# Fitting an antibody to the helices of a phasin

The starting design is an antibody Fv that rests against a helical surface of its target, a phasin family protein from Azospira.

Target sequence: MINLHNHLLAVTKTNMENTLDLAHGSFASIERLANLNLNTARALLEHGIEHTRCVMGAKSAQEVLELQTKATQPVLGQTLAYLQNAQQIVTMSQQEHKARVQQQVTDMGQQVAATVEHAVAAVTRLGKPIK

Starting design: VH: EVQLVQSGPELKKPGASVKVSCKASGYTFTLNVINWVRQAPGQGLEWMGWIFTGLSLPTYADDFKGRFVFSLDTSVSTAYLQISSLKAEDTAVYYCERPFGFNNWGQGTLVTVSS VL: DIQVTQSPSSLSASVGDRVTITCITSTDISYQLNWYQQKPGKVPKLLISGADILQPGVPSRFSGSGSGTDFTLTISSLQPEDVATYYCLQTLRPPFTFGQGTKVEIK

This is the structural model for those sequences.
């Protein structure tokens, strides 16, 4: 009974630690996406401010059109970079999550086997009747 | 298996043109980008630009605007780098690459420009 | 444009030594930095993506760290097959920028 109790406490601690590890990995990926989003937003704002400043100095409609065309390339490049970087972060997170889930399933299998072993031992000890 | 196979080495005179090919296989060509990277003899790696294969949309680094042209033939999953008005300083190995954590590099194409 | 400064430009170390290579960027690039290895006469090989993600098949003695503007590649115990030139690359936005390279040699 005491050995089974101590075993169940150890199993609970291990499961809690594994759950915290999975949560930590998920937050790390969210952090990376959030930082990417903020850096991308800052870059797009900077492109917009620079474009606006150039347009305010323009002297003709043709110059405004040329500036608009020129502004499209950096924005598109930034957008493609963002999409590729976001895809990389998501792919990396999926691979890491899969590995952690596989480890937790292995740990749980070992815990179940050990719990059954301890329970059988306890029942065997209690299985001798008095009467 | 993902592969990028480049055309063979080129020996050219100044003022000539060269077209380097990069044939891709083993992945969806039209949903990706192809980087072009230059390495002059004894020098480091230099990003030349990239092309989005879905729209044939190139972007060039400043030093490579003008004489350097990226193009595609999506029917054969091939990207091209064309260099016109070759100069001696264009002598380098030119790599194509699938960027952003994909570890897929072409084998490199040595272009030698010699008078 | 984002400037990337890599140091040292070369280093010489003994087998088993801990080797550290640094890249510093002119602006915050979050985790968007890759490390490449290029052995003499070979194509570059991606070692680490996203500042600290070790690529499949890369020995565990390689590690990356840092975020923002300061990034480090570490070889915990240098081996003879690690003789190469190492490059970092910022991948946040175009124009993408390689560091100048670090040539690693054995004493």
């Amino acid at each position: 009974m005491i050995n089974l109790h101590n075993h169940l406490l150890a199993v609970t601690k291990t499961n809690m630690e594994n759950t915290l590890d999975l949560a930590h990995g998920s937050f790390a990926s969210i952090e990376r996406l959030a930082n990417l989003n903020l850096n991308t937003a800052r870059a797009l704002l900077e492109h917009g401010i620079e474009h606006t400043r150039c347009v305010m100095g323009a002297k003709s409609a043709q110059e405004v059109l040329e500036l608009q065309t020129k502004a499209t390339q950096p924005v598109l490049g930034q957008t493609l970079a963002y999409l590729q970087n976001a895809q990389q972060i998501v792919t990396m997170s999926q691979q890491e999550h899969k590995a952690r889930v596989q480890q937790q399933v292995t740990d749980m299998g070992q815990q179940v086997a050990a719990t059954v072993e301890h329970a059988v031992a306890a029942v065997t000890r209690l299985g001798k009747p008095i009467k | 298996e993902v592969q990028l196979v480049q055309s063979g080495p080129e020996l050219k005179k100044p003022g000539a043109s060269v077209k380097v090919s990069c044939k891709a296989s083993g992945y969806t060509f039209t949903l990706n980008v192809i980087n072009w990277v230059r390495q002059a003899p004894g020098q480091g790696l230099e990003w030349m630009g990239w092309i989005f294969t879905g729209l044939s949309l190139p972007t060039y680094a400043d030093d490579f605007k003008g004489r350097f042209v990226f193009s595609l033939d999506t029917s054969v999953s091939t990207a091209y780098l064309q260099i016109s008005s070759l100069k001696a300083e264009d002598t380098a190995v030119y790599y194509c690459e699938r960027p952003f954590g994909f570890n897929n590099w072409g084998q490199g194409t040595l272009v030698t420009v010699s008078s | 444009d984002i400037q990337v400064t890599q140091s040292p430009s070369s280093l010489s170390a003994s087998v088993g030594d801990r080797v550290t290579i640094t890249c510093i960027t002119s602006t915050d690039i979050s985790y968007q930095l890759n490390w490449y290895q290029q052995k003499p006469g070979k194509v570059p090989k991606l070692l680490i993506s996203g500042a600290d993600i070790l690529q499949p098949g890369v020995p565990s003695r390689f590690s990356g760290s840092g975020s923002g503007t300061d990034f480090t590649l570490t070889i915990s115990s240098l081996q003879p097959e690690d003789v190469a030139t190492y490059y970092c690359l910022q991948t946040l936005r175009p124009p993408f920028t390689f560091g100048q390279g670090t040539k690693v040699e054995i004493k």

Residues are numbered sequentially along each chain, without an antibody numbering scheme. All structures and outcomes here are computed, and none has been confirmed by experiment.

The heavy chain lies against target L76, G77, L80, A81 and Q84. The light chain shares that stretch and extends to target N85 and M92, while also reaching target R32 and N39. Each variant is made from the baseline, the best design so far, and is compared with it.

## CDR-H2 beside target L80

Does heavy-chain F52M improve recognition of the target?

Result: No, predicted recognition worsens, and the starting design remains the baseline. Heavy-chain F52 lies against target L80, whereas the methionine variant cannot be placed reliably. A flat, rigid ring may support that leucine better than a flexible side chain does.

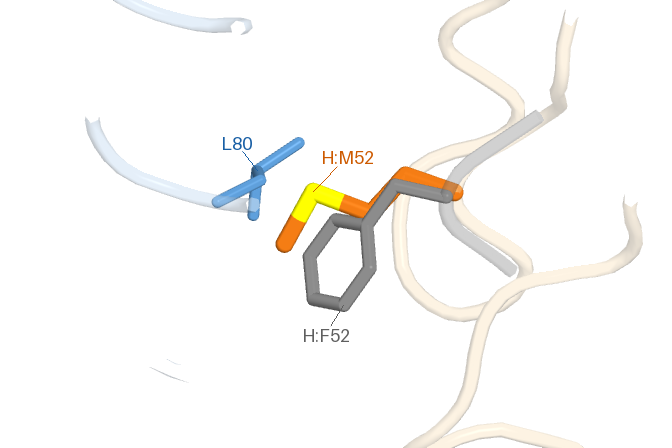
Heavy-chain F52M is laid onto the earlier pose near target L80, with the old side chain gray, the new one orange and target residues blue. Only one of the repeated predictions is pictured each time, with dashes for its possible hydrogen bonds; the description keeps to bonds found in a majority of the models.

## The light chain at target R32, N39 and N85

Could light-chain D52R cost the binder some of its grip?

Result: Yes, the modelled grip loosens, so aspartate stays. Light-chain D52, in CDR-L2, forms a salt bridge with target R32. The variant has no dependable pose, but putting a positive charge opposite another plausibly turns attraction into repulsion.

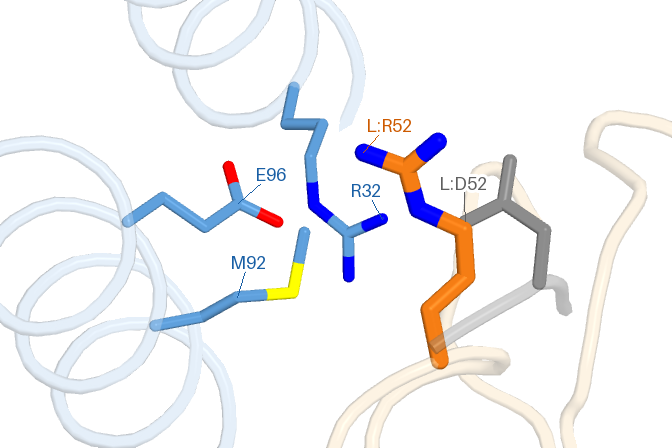
Light-chain D52R is shown with target R32, M92 and E96.

A quick check on light-chain L92Y: gain, loss or wash?

Result: A predicted loss, and the mutation is dropped. In CDR-L3, light-chain L92 touches target N39 and hydrogen-bonds through its backbone to target N85. Tyrosine's bulk or its hydroxyl may fit poorly in these surroundings, though the pose is too uncertain to say which.

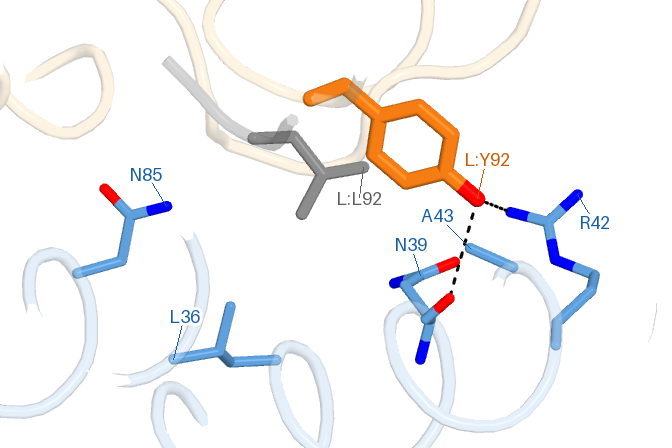
Light-chain L92Y is shown with target L36, N39, R42, A43 and N85.

Should we worry that light-chain Q32T/L92M might harm binding?

Result: No, binding is expected to improve, and this pair enters the baseline. In CDR-L1, light-chain T32 still touches target N85 but gives up glutamine's hydrogen bond to it. Light-chain M92 keeps the contact with target N39, adds target L36 and loses the backbone bond to target N85.

Nearby, light-chain D28 gains a hydrogen bond to target N39, and light-chain S30 meets target N35. Shorter threonine may let CDR-L1 settle closer while methionine reaches a hydrophobic neighbour, but neither mutation can be credited alone.

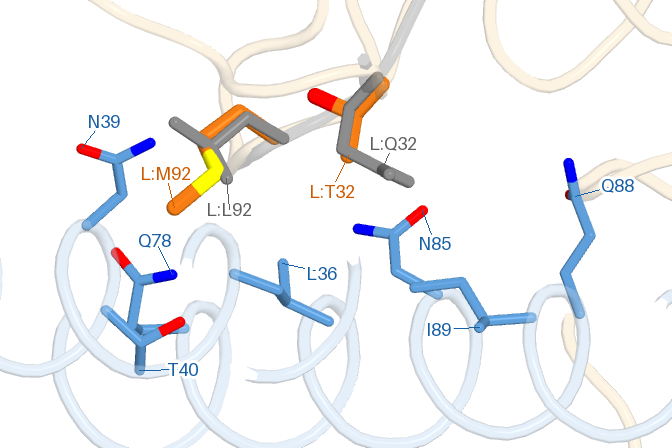
Light-chain Q32T/L92M is shown with target residues including L36, N39 and N85.

## CDR-H3 near target Q88

What does heavy-chain G101F do to binding strength?

Result: Predicted strength decreases, so glycine stays. Heavy-chain G101 only grazes target Q88, while phenylalanine reaches target Q87, Q88 and T91, and heavy-chain L57 picks up target L76. However, heavy-chain F100 loses target N85, and the newly acquired light-chain D28 bond and S30 contact disappear. Making room for the ring may shift the antibody away from more useful interactions.

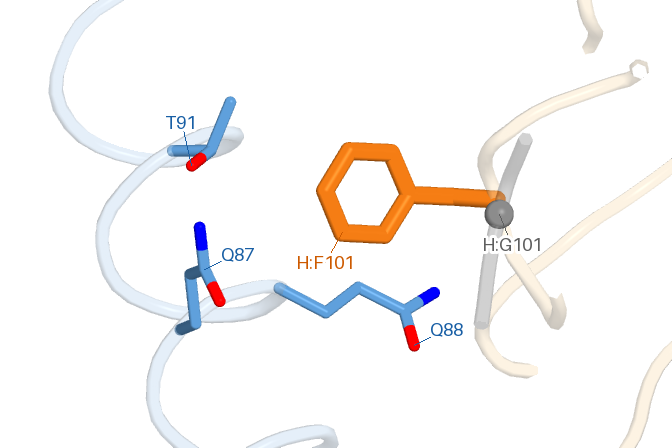
Heavy-chain G101F is shown with target Q87, Q88 and T91.

## CDR-L1 and CDR-L2

Is binding preserved, improved or reduced after light-chain D52Y?

Result: Greatly reduced in the prediction, leaving the baseline unchanged. Tyrosine cannot replace the salt bridge to target R32, and no trustworthy pose emerges. Since neutral and positive replacements both fare worse, the negative charge itself probably matters.

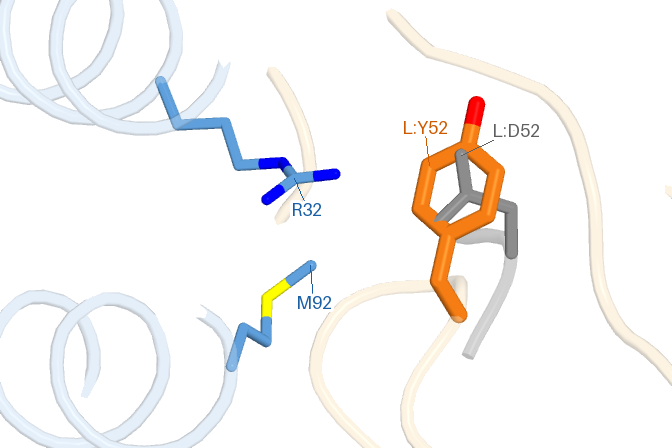
Light-chain D52Y is shown with target R32 and M92.

Does light-chain S30H improve recognition of the target?

Result: No, computed recognition is far worse, and serine is retained. Light-chain S30, in CDR-L1, sits against target N35. Histidine's ring may be too large for that spot, although the variant's placement is too doubtful to confirm crowding.

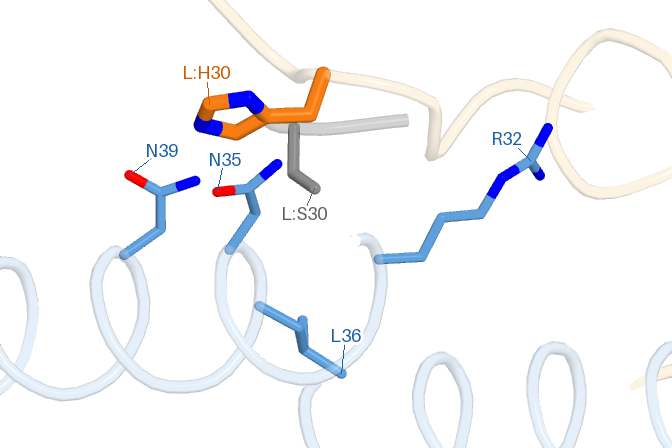
Light-chain S30H is shown with target R32, N35, L36 and N39.

Could light-chain D28K cost the binder some of its grip?

Result: Yes, the predicted grip loosens sharply, so the mutation is discarded. Light-chain D28 touches target N39 and hydrogen-bonds to it. Aspartate can accept a bond from an asparagine amide, while the longer, positive lysine side chain can only donate. That difference may explain the loss, but there is no reliable pose to check.

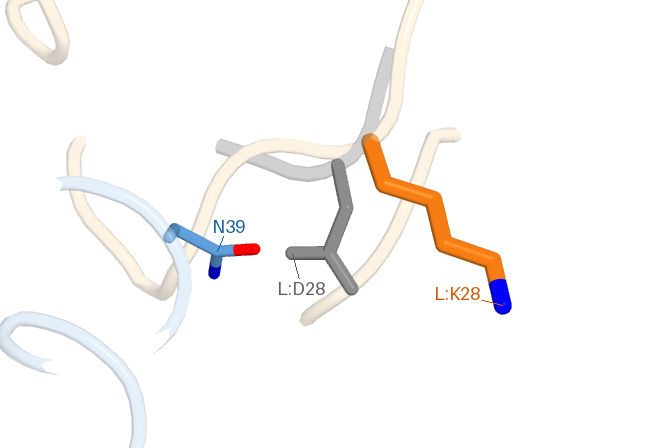
Light-chain D28K is shown with target N39.

Is light-chain I53F a gain, a loss or a wash?

Result: A predicted gain, which joins the baseline. Light-chain I53, in CDR-L2, contacts target M92. Phenylalanine keeps that contact and extends to target Q95 and E96, about a helical turn farther along. Aromatic rings pair well with methionine, and the broader side chain probably covers more of this helix.

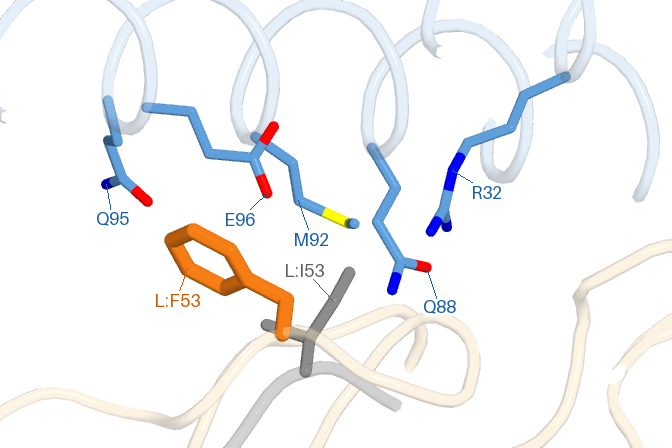
Light-chain I53F is shown with target R32, Q88, M92, Q95 and E96.

## Both chains around target L80 to Q88

Is there reason to worry about heavy-chain W50L/G101L?

Result: Yes, binding is predicted to worsen, and neither mutation is kept. In CDR-H2, heavy-chain W50 covers target L80 and A81, whereas leucine finds no consistent contact. Heavy-chain L101 reaches target Q87 and T91, but heavy-chain F100 loses target N85, just as with G101F. Removing tryptophan's broad surface and filling the space at glycine could both contribute, and this pair cannot separate them.

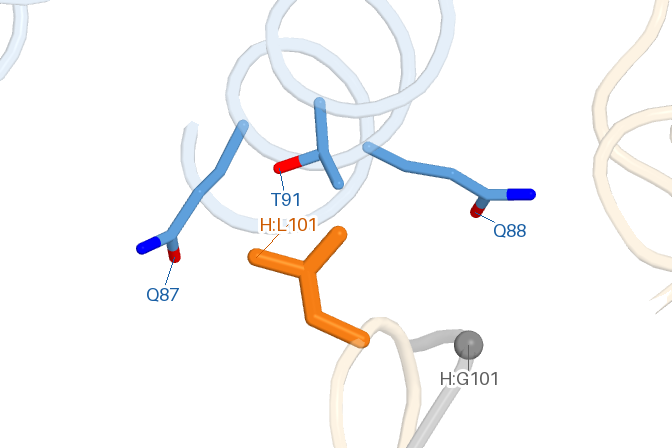
Heavy-chain G101L is shown with target Q87, Q88 and T91, with the old binder laid onto the new pose.

How does heavy-chain F100Y/light-chain T32Y affect binding strength?

Result: Computed strength falls steeply, and the baseline stands. Heavy-chain F100 touches target A81, Q84 and N85. Tyrosine there leaves A81, adds target Q87 and Q88, and hydrogen-bonds to N85. Light-chain Y32 retains target N85, touches target L36, and bonds to target N35 and the L36 backbone. Heavy-chain P99 also meets target Q84, and light-chain N34 bonds to target Q88.

In exchange, light-chain D28 loses its bond to target N39, light-chain M92 leaves target L36, and light-chain R93 leaves target Q78. New hydrogen bonds must repay the cost of displacing water, and these may not compensate for the disturbed fit. Neither tyrosine can be singled out.

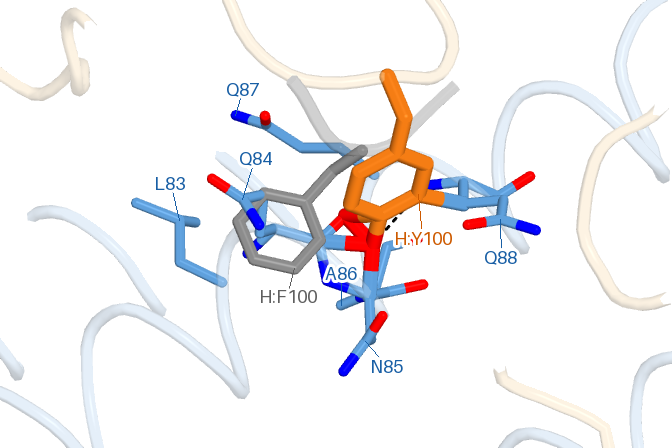
Heavy-chain F100Y is shown with target L83 through Q88, with the old binder laid onto the new pose.

Is binding preserved, improved or reduced after heavy-chain L31F?

Result: Roughly preserved in the prediction, so the baseline keeps leucine. Heavy-chain L31, in CDR-H1, scarcely reaches target Q84, and phenylalanine makes no persistent contact. Light-chain S30 gains a hydrogen bond to target N35 without evident benefit. The mutated position seems too peripheral for this swap to matter.

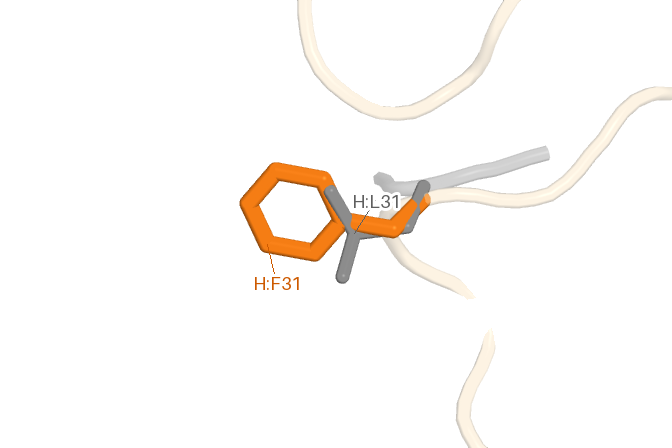
Heavy-chain L31F is shown with no target residue near enough to draw.

## CDR-L3 against the helices

Does light-chain T91Y improve recognition of the target?

Result: No, predicted recognition is much worse, so threonine stays. Tyrosine preserves the backbone hydrogen bond to target N85, presses against target N85 and Q88, and bonds to Q88. Meanwhile, light-chain T32 loses its contact with target N85. Crowding is possible, but the contacts do not readily explain so large a decline.

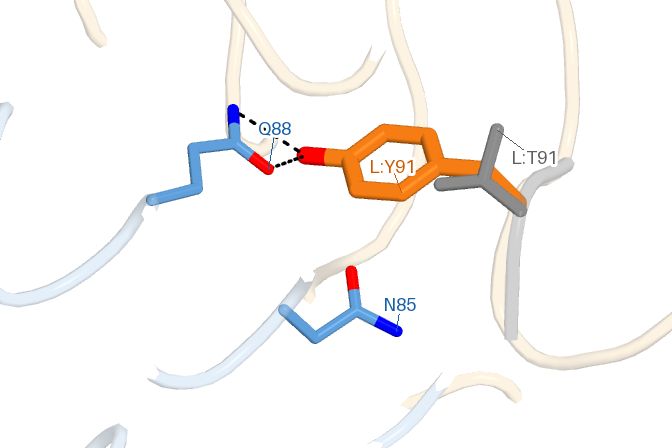
Light-chain T91Y is shown with target N85 and Q88.

Could light-chain M92F cost the binder some of its grip?

Result: No, the modelled grip tightens, and phenylalanine enters the baseline. It keeps methionine's contacts with target L36 and N39, adds target A43, and makes a backbone hydrogen bond to target Q78. Light-chain S30 also gains bonds to target N35 and N39.

A nonpolar ring appears to suit this leucine and alanine patch. Tyrosine's earlier loss here could reflect its hydroxyl or its different surroundings, which still included light-chain Q32.

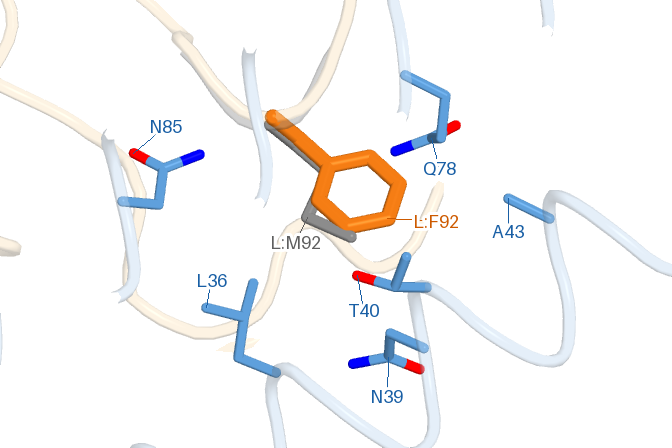
Light-chain M92F is shown with target L36, N39, T40, A43, Q78 and N85.

## The whole interface

The best design carries light-chain Q32T/I53F/L92F and an unchanged heavy chain. It is predicted to bind far better than the start, with moderate confidence in the modelled interface.

Final design: VH: EVQLVQSGPELKKPGASVKVSCKASGYTFTLNVINWVRQAPGQGLEWMGWIFTGLSLPTYADDFKGRFVFSLDTSVSTAYLQISSLKAEDTAVYYCERPFGFNNWGQGTLVTVSS VL: DIQVTQSPSSLSASVGDRVTITCITSTDISYTLNWYQQKPGKVPKLLISGADFLQPGVPSRFSGSGSGTDFTLTISSLQPEDVATYYCLQTFRPPFTFGQGTKVEIK

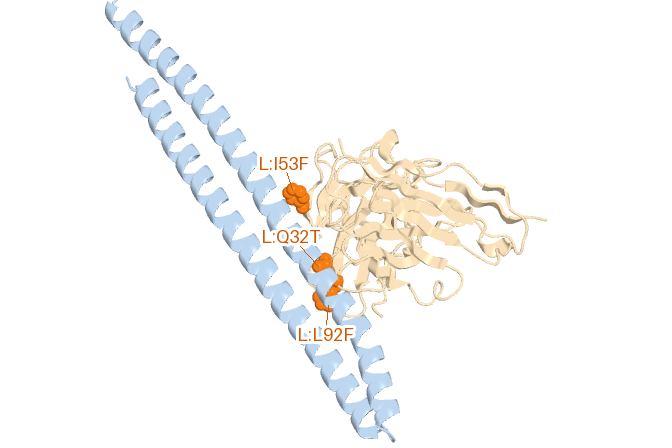
The final complex is shown with the target pale blue, the binder pale orange and side chains that differ from the start as orange spheres.

The predictions favor phenylalanine at light-chain 53, facing target M92, and at light-chain 92, facing target L36 and A43. They also favor compact polar partners: light-chain D52 for target R32, light-chain D28 and S30 around target N39 and N35, and light-chain T91 and T32 beside target N85, although T32 is supported only as part of a pair.

On the heavy chain, they favor retaining aromatic W50, F52 and F100 near the target's L80 to N85 stretch, with the evidence for W50 and F100 coming from paired mutations. They argue against replacing either light-chain aspartate with a positive residue, and against adding bulk at heavy-chain G101 or light-chain S30 and T91, even where a larger side chain offers new contacts.